Antibody substitutions against a bacterial YCII-related domain-containing protein

An arginine on a loop of our target, a bacterial YCII-related domain-containing protein, was met by both chains of the starting antibody Fv. Beside it lay a second arginine, on a strand, and a helical stretch rich in glutamates. Every structure and outcome here was computed, and none was checked by experiment.

The target sequence: MFIVILTYKVAIEEVEKHLEAHVEYLKKQYEAGSFIASGRKVPRTGGVILSNTDSKEELENVLSQDPFNINDVADYEIIEFVPTMTSKELEFLKVTM

The starting Fv: VH: EVQLQESGPSLVKPSQTLSLTCSVTGDSVTSGFWSWIRKFPGNKLEYMGYIYYRGMYSYHPSLKSRISITRDTSKNQYYLQLNSVTTEDTATYYCASENRPVWGAGTTVTVSS VL: DIVLTQSPATLSVTPGDSVSLSCRASQSVIFFLHWYQQKSHESPRLLIKYASTLESGIPSRFSGSGSGTDFTLSINSVETEDFGMYFCQQDKKTLSTFGGGTKLEIK

Co-folded model of the target and the binder:
């Protein structure tokens, strides 16, 4: 399971130009099951995406399609973790050892 | 806990420069967006502009020729400077963080002869 | 500029009534629409973020709905402490804009 941390590297007005396309991209990834959740960071220096793709390589391919990535407006950091504990509503994410 | 406090003059004469200070505690002015917002008589709110992480900034187009927003990271403060004021600049001025968001208490500035 | 038009300008109600306040955007703000309450001599207080998410500590009688250009703030069973000004704000653009406000007053 993956946490993707986006950090903006351009002026916010440049990010804003791509925001609508970025939201549309996120909707497609929710429908495909690649992404579980996303949102603005606090403080608002970028965003976070929670993903359950099968591999880091698949995630990198999915992220290459993000308008923010295509237009080079953010840096992407990928953190992999193993969800061994979840709330009851999120048990479908849990990895049984 | 994040707190913002505006300080500056309550009365400014036409054609002068309005200068306000926002003092921030509980967060860093280098983190996220730090903005100035004003409320006119009649309750209209105007977002004046911001200073952002790494010192980038942007201003409302109608104010761009006469506004400056700057910061002092060593004092954890940021500033509004509005040049060539008129009576139409009479308002309550707020500093605000977008992080949670948090607003200061506001300071009323009257522009009058 | 993205213009936010709030209606009605004034809403006179009796405590216990349920009300809806409208905010319309001149272009889509997606879900980047927030609702604030401001009482006399106070700073604005966030009620609803991202169109429909209740801010922590805000009573559940407040709710938000809508997306794109049409948004609604609902107050179920108005209490005496709810009287004051209500503003919508968009931050789809970081140079954000506010609606003209709705005054909620006692009938």

Numbering runs sequentially along each chain. Antibody residues are marked VH or VL, and unmarked residues, such as those arginines, Arg44 and Arg40, belong to the target. Each trial was compared with the parent sequence, the best design up to that point.

Trial 1. We begin with VL Y50L, in CDR-L2, where the tyrosine had rested against Arg40. Predicted affinity fell. The leucine made no lasting contact, probably because an aromatic ring offers an arginine a broad face that a short, branched side chain cannot.

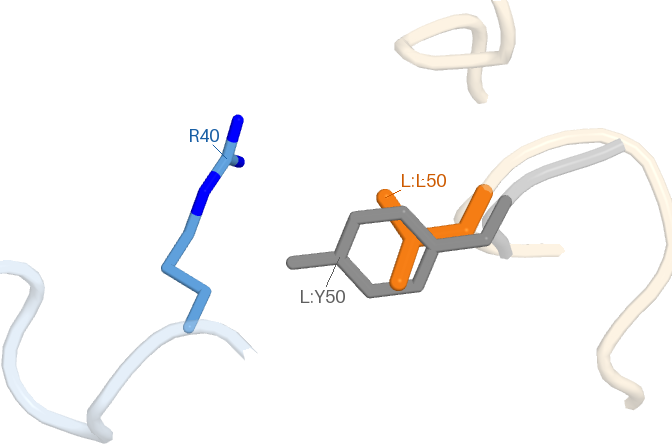
VL Y50L beside Arg40, with the old side chain gray, the new one orange and the target blue. These views use one predicted model apiece and draw its polar contacts as dashes; some don't hold up in repeat predictions, and the text doesn't count them.

Trial 2. VH M56I/S58D changed two CDR-H2 residues: the methionine had lain against Ala11, and the serine had hydrogen-bonded to Glu13. Predicted affinity was far lower, and no reliable binding arrangement emerged. An aspartate facing Glu13 may have been repelled, though the isoleucine could share the blame.

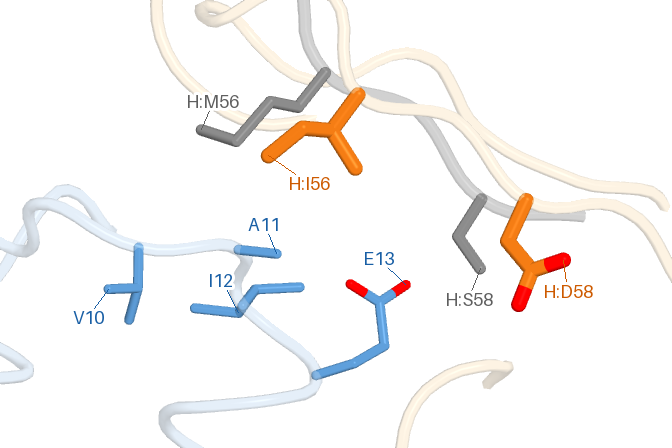
VH M56I/S58D with Val10, Ala11, Ile12 and Glu13.

Trial 3. VH Y52H came with VL Y50S, replacing tyrosines that had hydrogen-bonded to the Arg44 backbone and leaned on Arg40, respectively. The pair was predicted to weaken binding greatly, leaving the Fv's placement uncertain. Shorter side chains plausibly fell short of both arginines.

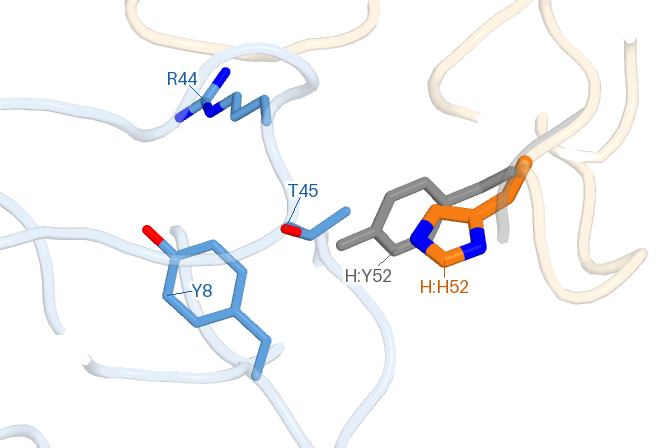
VH Y52H with Tyr8, Arg44 and Thr45.

Trial 4. VL L95R replaced a CDR-L3 leucine that had only grazed Glu16. Predicted affinity fell sharply, and the complex could not be modelled with confidence. So faint a contact does not explain that result; perhaps the leucine supported its own loop.

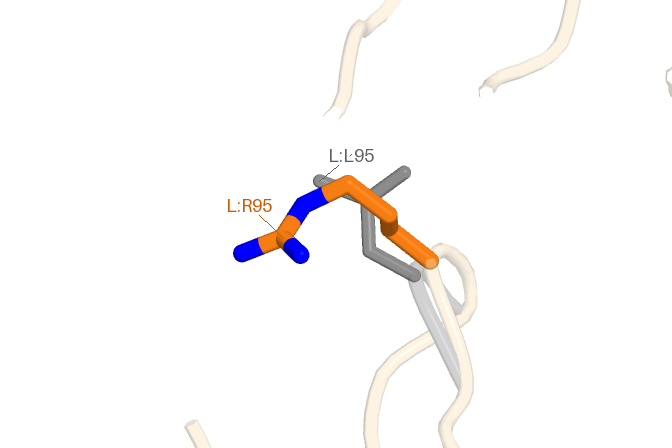
VL L95R, with no target residue near enough to draw.

Trial 5. In VL F31M/T94N, the phenylalanine had just brushed Val23, whereas the threonine had touched Ile12 and hydrogen-bonded to Arg44 and Glu16, including a backbone bond with the latter. The combination was expected to hurt badly and gave no dependable complex. Asparagine may have fitted that network poorly, but its effect could not be separated from the methionine's.

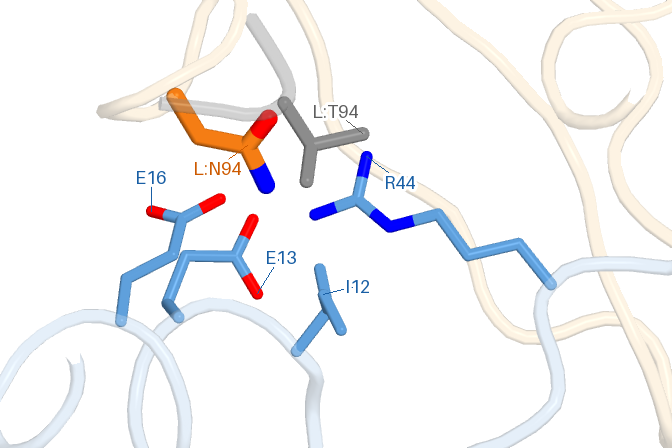
VL T94N, overlaid on the parent's pose, with Ile12, Glu13, Glu16 and Arg44.

Trial 6. VH F33K and VL F32W exchanged two phenylalanines, the first lying against Ile12 and Arg44, the second against Leu19 and Arg40. Predicted affinity was much lower, with no trustworthy placement. Lysine would bring positive charge near Arg44, and tryptophan might crowd its site.

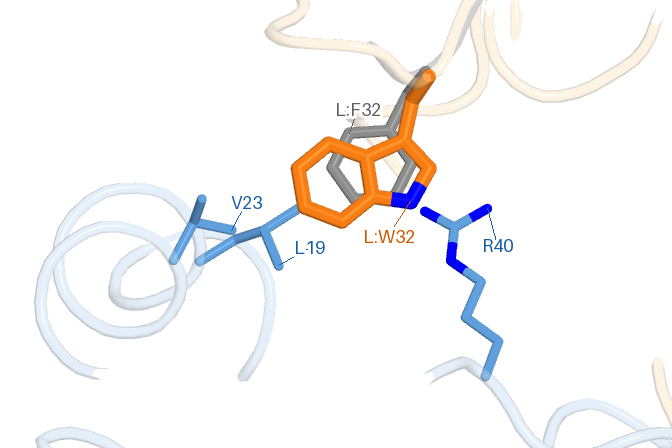
VL F32W, overlaid on the parent's pose, with Leu19, Val23 and Arg40.

Trial 7. VH Y53Q replaced a CDR-H2 tyrosine that had packed against Thr45. Predicted affinity rose, and this became the parent sequence. Glutamine kept the contact, while VH Ser31 now reached Pro43. The ring was apparently dispensable, and a slimmer polar side chain may have let the target loop settle closer.

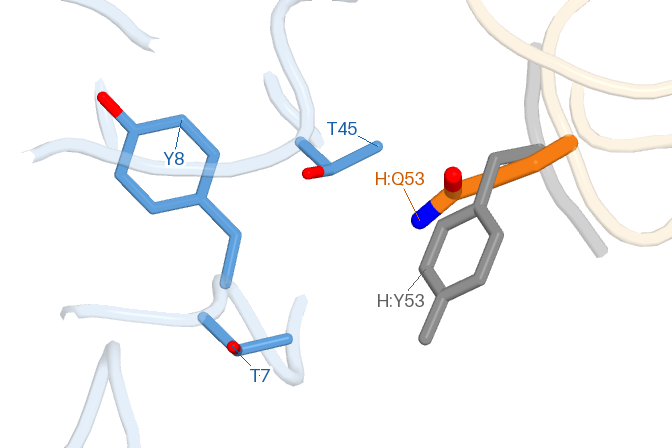
VH Y53Q with Thr7, Tyr8 and Thr45.

Trial 8. VH M56E/N99D replaced a methionine by now barely reaching Ala11 and a CDR-H3 asparagine resting on Pro43. Together they were predicted to strengthen binding, and both were carried forward. The glutamate packed against Ala11, while the aspartate only skimmed Val42 and Arg44. VH Tyr50 and VH Tyr52 gained contact with Ile12, and VH Arg54 with Lys9, although VH Ser31 left Pro43 and VH Glu98 lost its salt bridge to Arg44. Added negative charge may have suited the nearby Lys9 and Arg44.

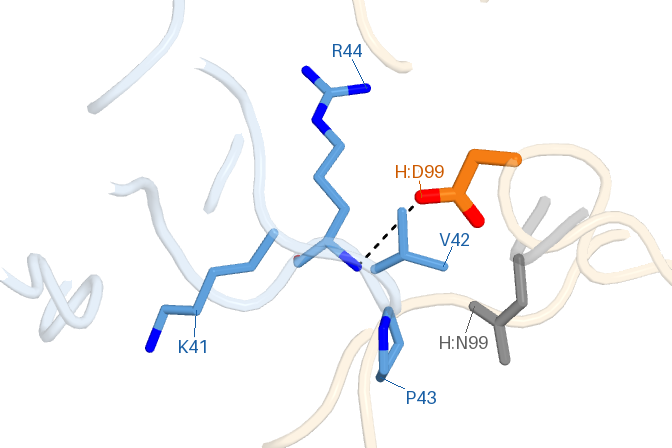
VH N99D with Lys41, Val42, Pro43 and Arg44.

Trial 9. VH Y52R accompanied VL D91P. The tyrosine had contacted Ile12 and the Arg44 backbone; the aspartate had formed salt bridges with both arginines and a backbone hydrogen bond with Arg40. Predicted affinity fell steeply, and no convincing complex was found. Removing an acid and adding a base probably suited these arginines poorly, and proline could also have distorted CDR-L3.

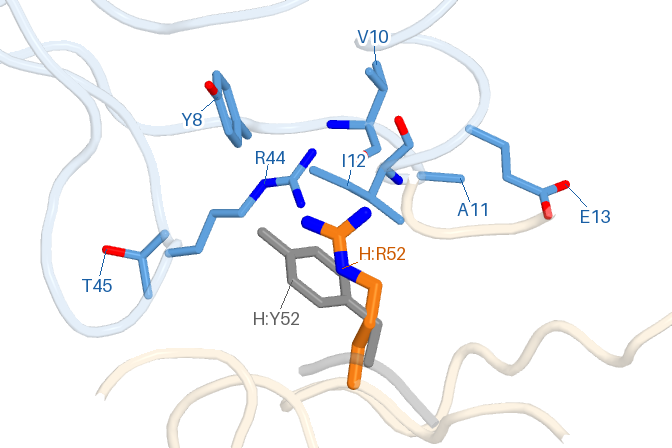
VH Y52R, overlaid on the parent's pose, with Tyr8, Val10, Ala11, Ile12, Glu13, Arg44 and Thr45.

Trial 10. VH S58G and VL K92L replaced the serine hydrogen-bonded to Glu13 and the lysine salt-bridged to Glu20. Predicted affinity was lower. Glycine made no stable contact, and leucine lay against Leu19 instead. New salt bridges, from VH Asp99 to Arg44 and VL Lys93 to Glu16, apparently did not make up for leaving two glutamates without those partners.

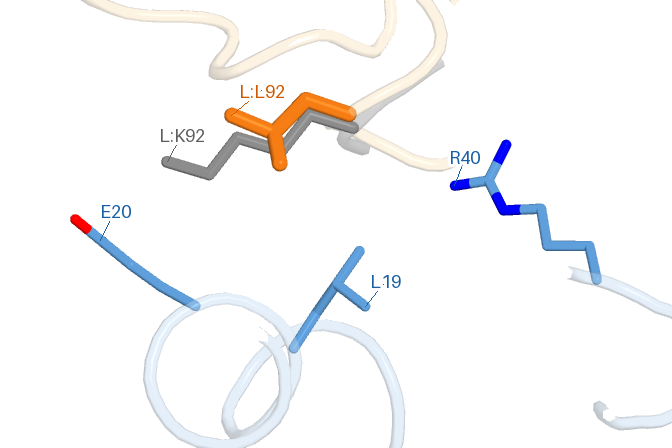
VL K92L with Leu19, Glu20 and Arg40.

Trial 11. VH S58N and VL T94H revisited the serine bonded to Glu13 and the threonine contacting Ile12, Glu16 and Arg44. The pair was expected to help, and it entered the parent sequence. Asparagine both hydrogen-bonded to Glu13 and packed against it. Histidine gave up Ile12 and Arg44 but kept the bonds to Glu16 and added packing there, while VH Asp99 settled against Pro43 and Arg44. Larger hydrogen-bond donors may have covered the glutamates better, though neither was tested alone.

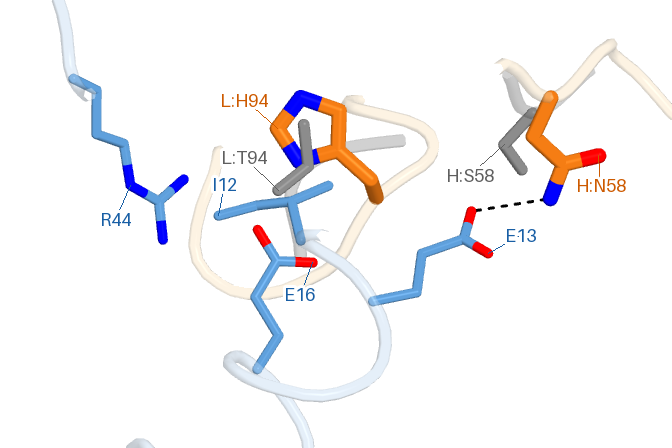
VL T94H and VH S58N with Ile12, Glu13, Glu16 and Arg44.

Trial 12. VH R100V replaced a CDR-H3 arginine that had lain along Val42 and Pro43. Predicted affinity was far lower. Valine scarcely reached Val42, and contacts disappeared between VH Tyr52 and Ile12, VH Arg54 and Lys9, and VL Phe32 and Val23. The long, charged side chain may have steadied the whole Fv on the target.

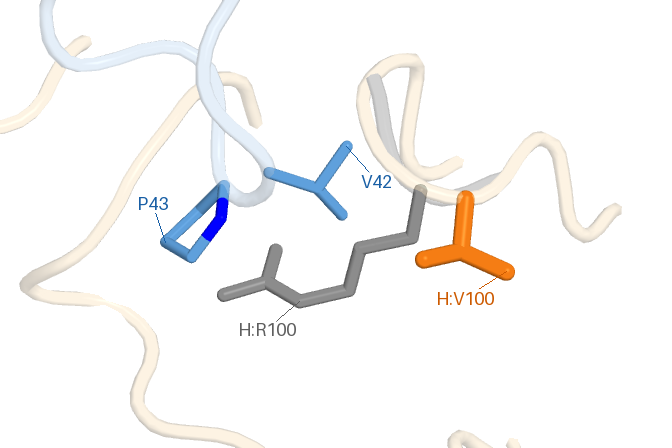
VH R100V with Val42 and Pro43.

Trial 13. In VH Y50W/N58I, both old residues had hydrogen-bonded to Glu13, and the tyrosine had also touched Ile12. This was predicted to weaken binding considerably. Tryptophan held no consistent contact, while isoleucine packed against Ile12 and Glu13. VL Asp91 gained a backbone bond with Arg44, but VH Tyr52 lost its own, and packing at Pro43 and Val23 thinned. Covering Glu13 while removing both donors was probably costly.

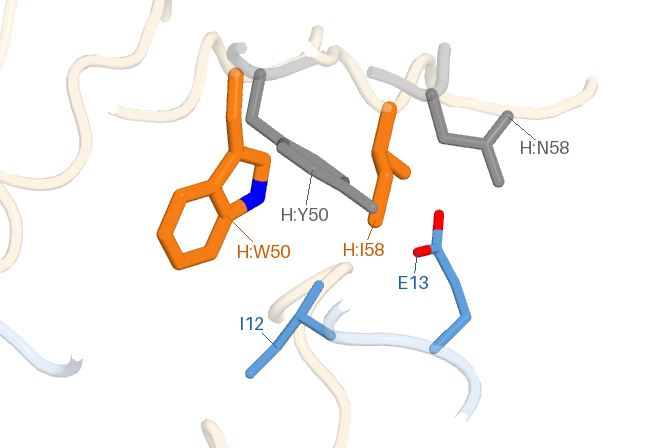
VH Y50W/N58I with Ile12 and Glu13.

Trial 14. VH Y52I/D99E changed two residues hydrogen-bonded to the Arg44 backbone; the tyrosine had also packed against Ile12, and the aspartate against Pro43 and Arg44. Predicted affinity fell a long way. Glutamate retained the bond and the Pro43 contact, but isoleucine merely grazed Ile12, and neighbouring residues lost contacts with Lys9, Pro43 and Arg40. The missing tyrosine was a likely cause, though the longer acid may have contributed.

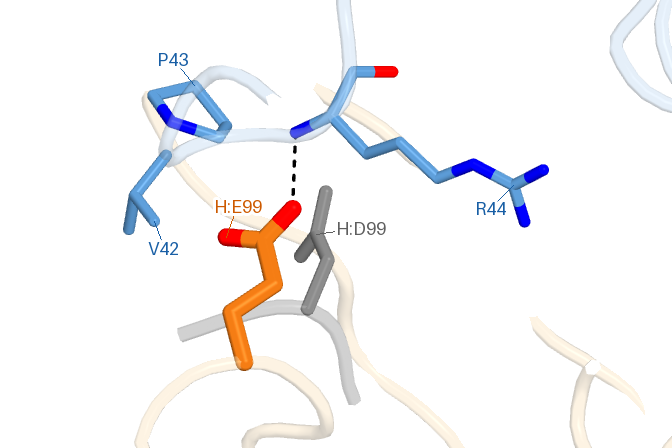
VH D99E with Val42, Pro43 and Arg44.

Trial 15. VH Q53I/R100M replaced the glutamine on Thr45 and the arginine along Val42 and Pro43. Predicted affinity was lower. Isoleucine still met Thr45, but methionine hardly touched Val42, suggesting that a long side chain alone could not stand in for arginine.

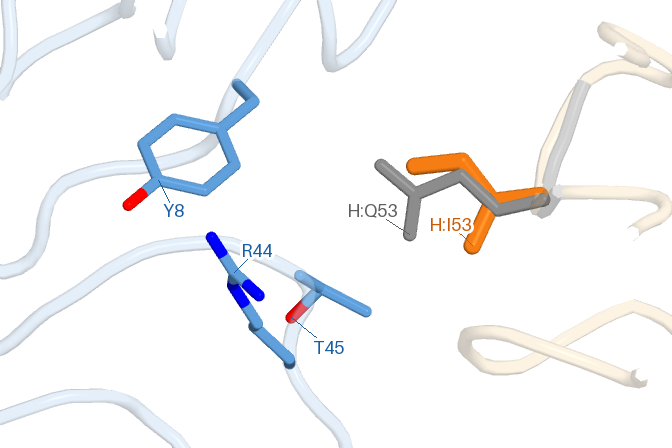
VH Q53I with Tyr8, Arg44 and Thr45.

Trial 16. VH R100S changed that arginine on Val42 and Pro43, and VL Y50F the tyrosine on Arg40. The pair was expected to hurt severely. Phenylalanine preserved the Arg40 contact, whereas serine had no regular partner. VH Ser31 regained Pro43, and VH Glu56 left Ala11. Losing the arginine was the likelier cause, given trial 12.

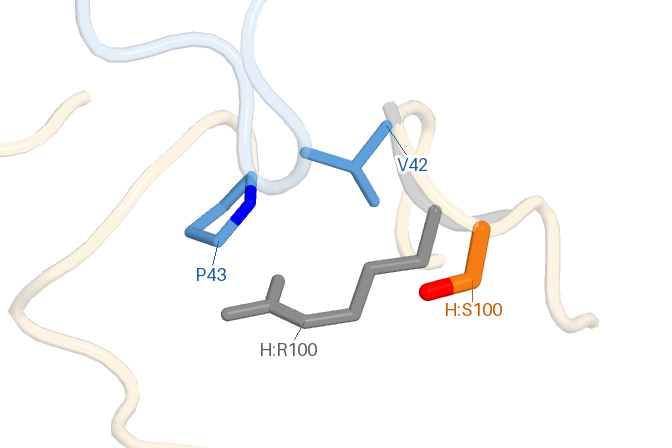
VH R100S with Val42 and Pro43.

The best design was therefore that of trial 11, carrying VH Y53Q/M56E/S58N/N99D and VL T94H. Its interface was modelled with confidence, and its predicted affinity was far higher than at the start.

The final Fv: VH: EVQLQESGPSLVKPSQTLSLTCSVTGDSVTSGFWSWIRKFPGNKLEYMGYIYQRGEYNYHPSLKSRISITRDTSKNQYYLQLNSVTTEDTATYYCASEDRPVWGAGTTVTVSS VL: DIVLTQSPATLSVTPGDSVSLSCRASQSVIFFLHWYQQKSHESPRLLIKYASTLESGIPSRFSGSGSGTDFTLSINSVETEDFGMYFCQQDKKHLSTFGGGTKLEIK

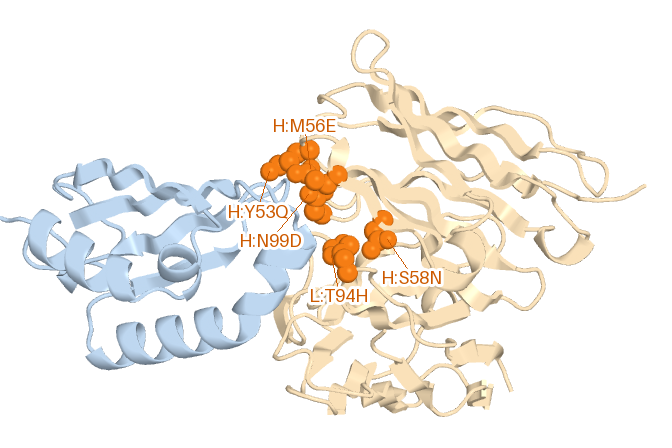
The final complex, with the target pale blue, the Fv pale orange and side chains that differ from the start as orange spheres.

So what did this target want? Around its arginines, the predictions favored acids and aromatic rings: VL Asp91, VL Tyr50 and VL Phe32 at Arg40, and VH Asp99 and VH Tyr52 at Arg44. Along the same loop they favored VH Arg100 over Val42 and Pro43, and VH Gln53 at Thr45. On the helical side, they favored donors for the glutamates: VH Tyr50 and VH Asn58 for Glu13, VL His94 for Glu16, and VL Lys92 for Glu20. VH Phe33 covered Ile12, and VH Glu56 covered Ala11.

The predictions argued against replacing VH Arg100, removing the ring at VL position 50, or putting arginine at VL position 95. Less certainly, because those substitutions came in pairs, they disfavored replacing VH Tyr52, adding positive charge near Arg44, and facing Glu13 with an acid or a purely nonpolar side chain.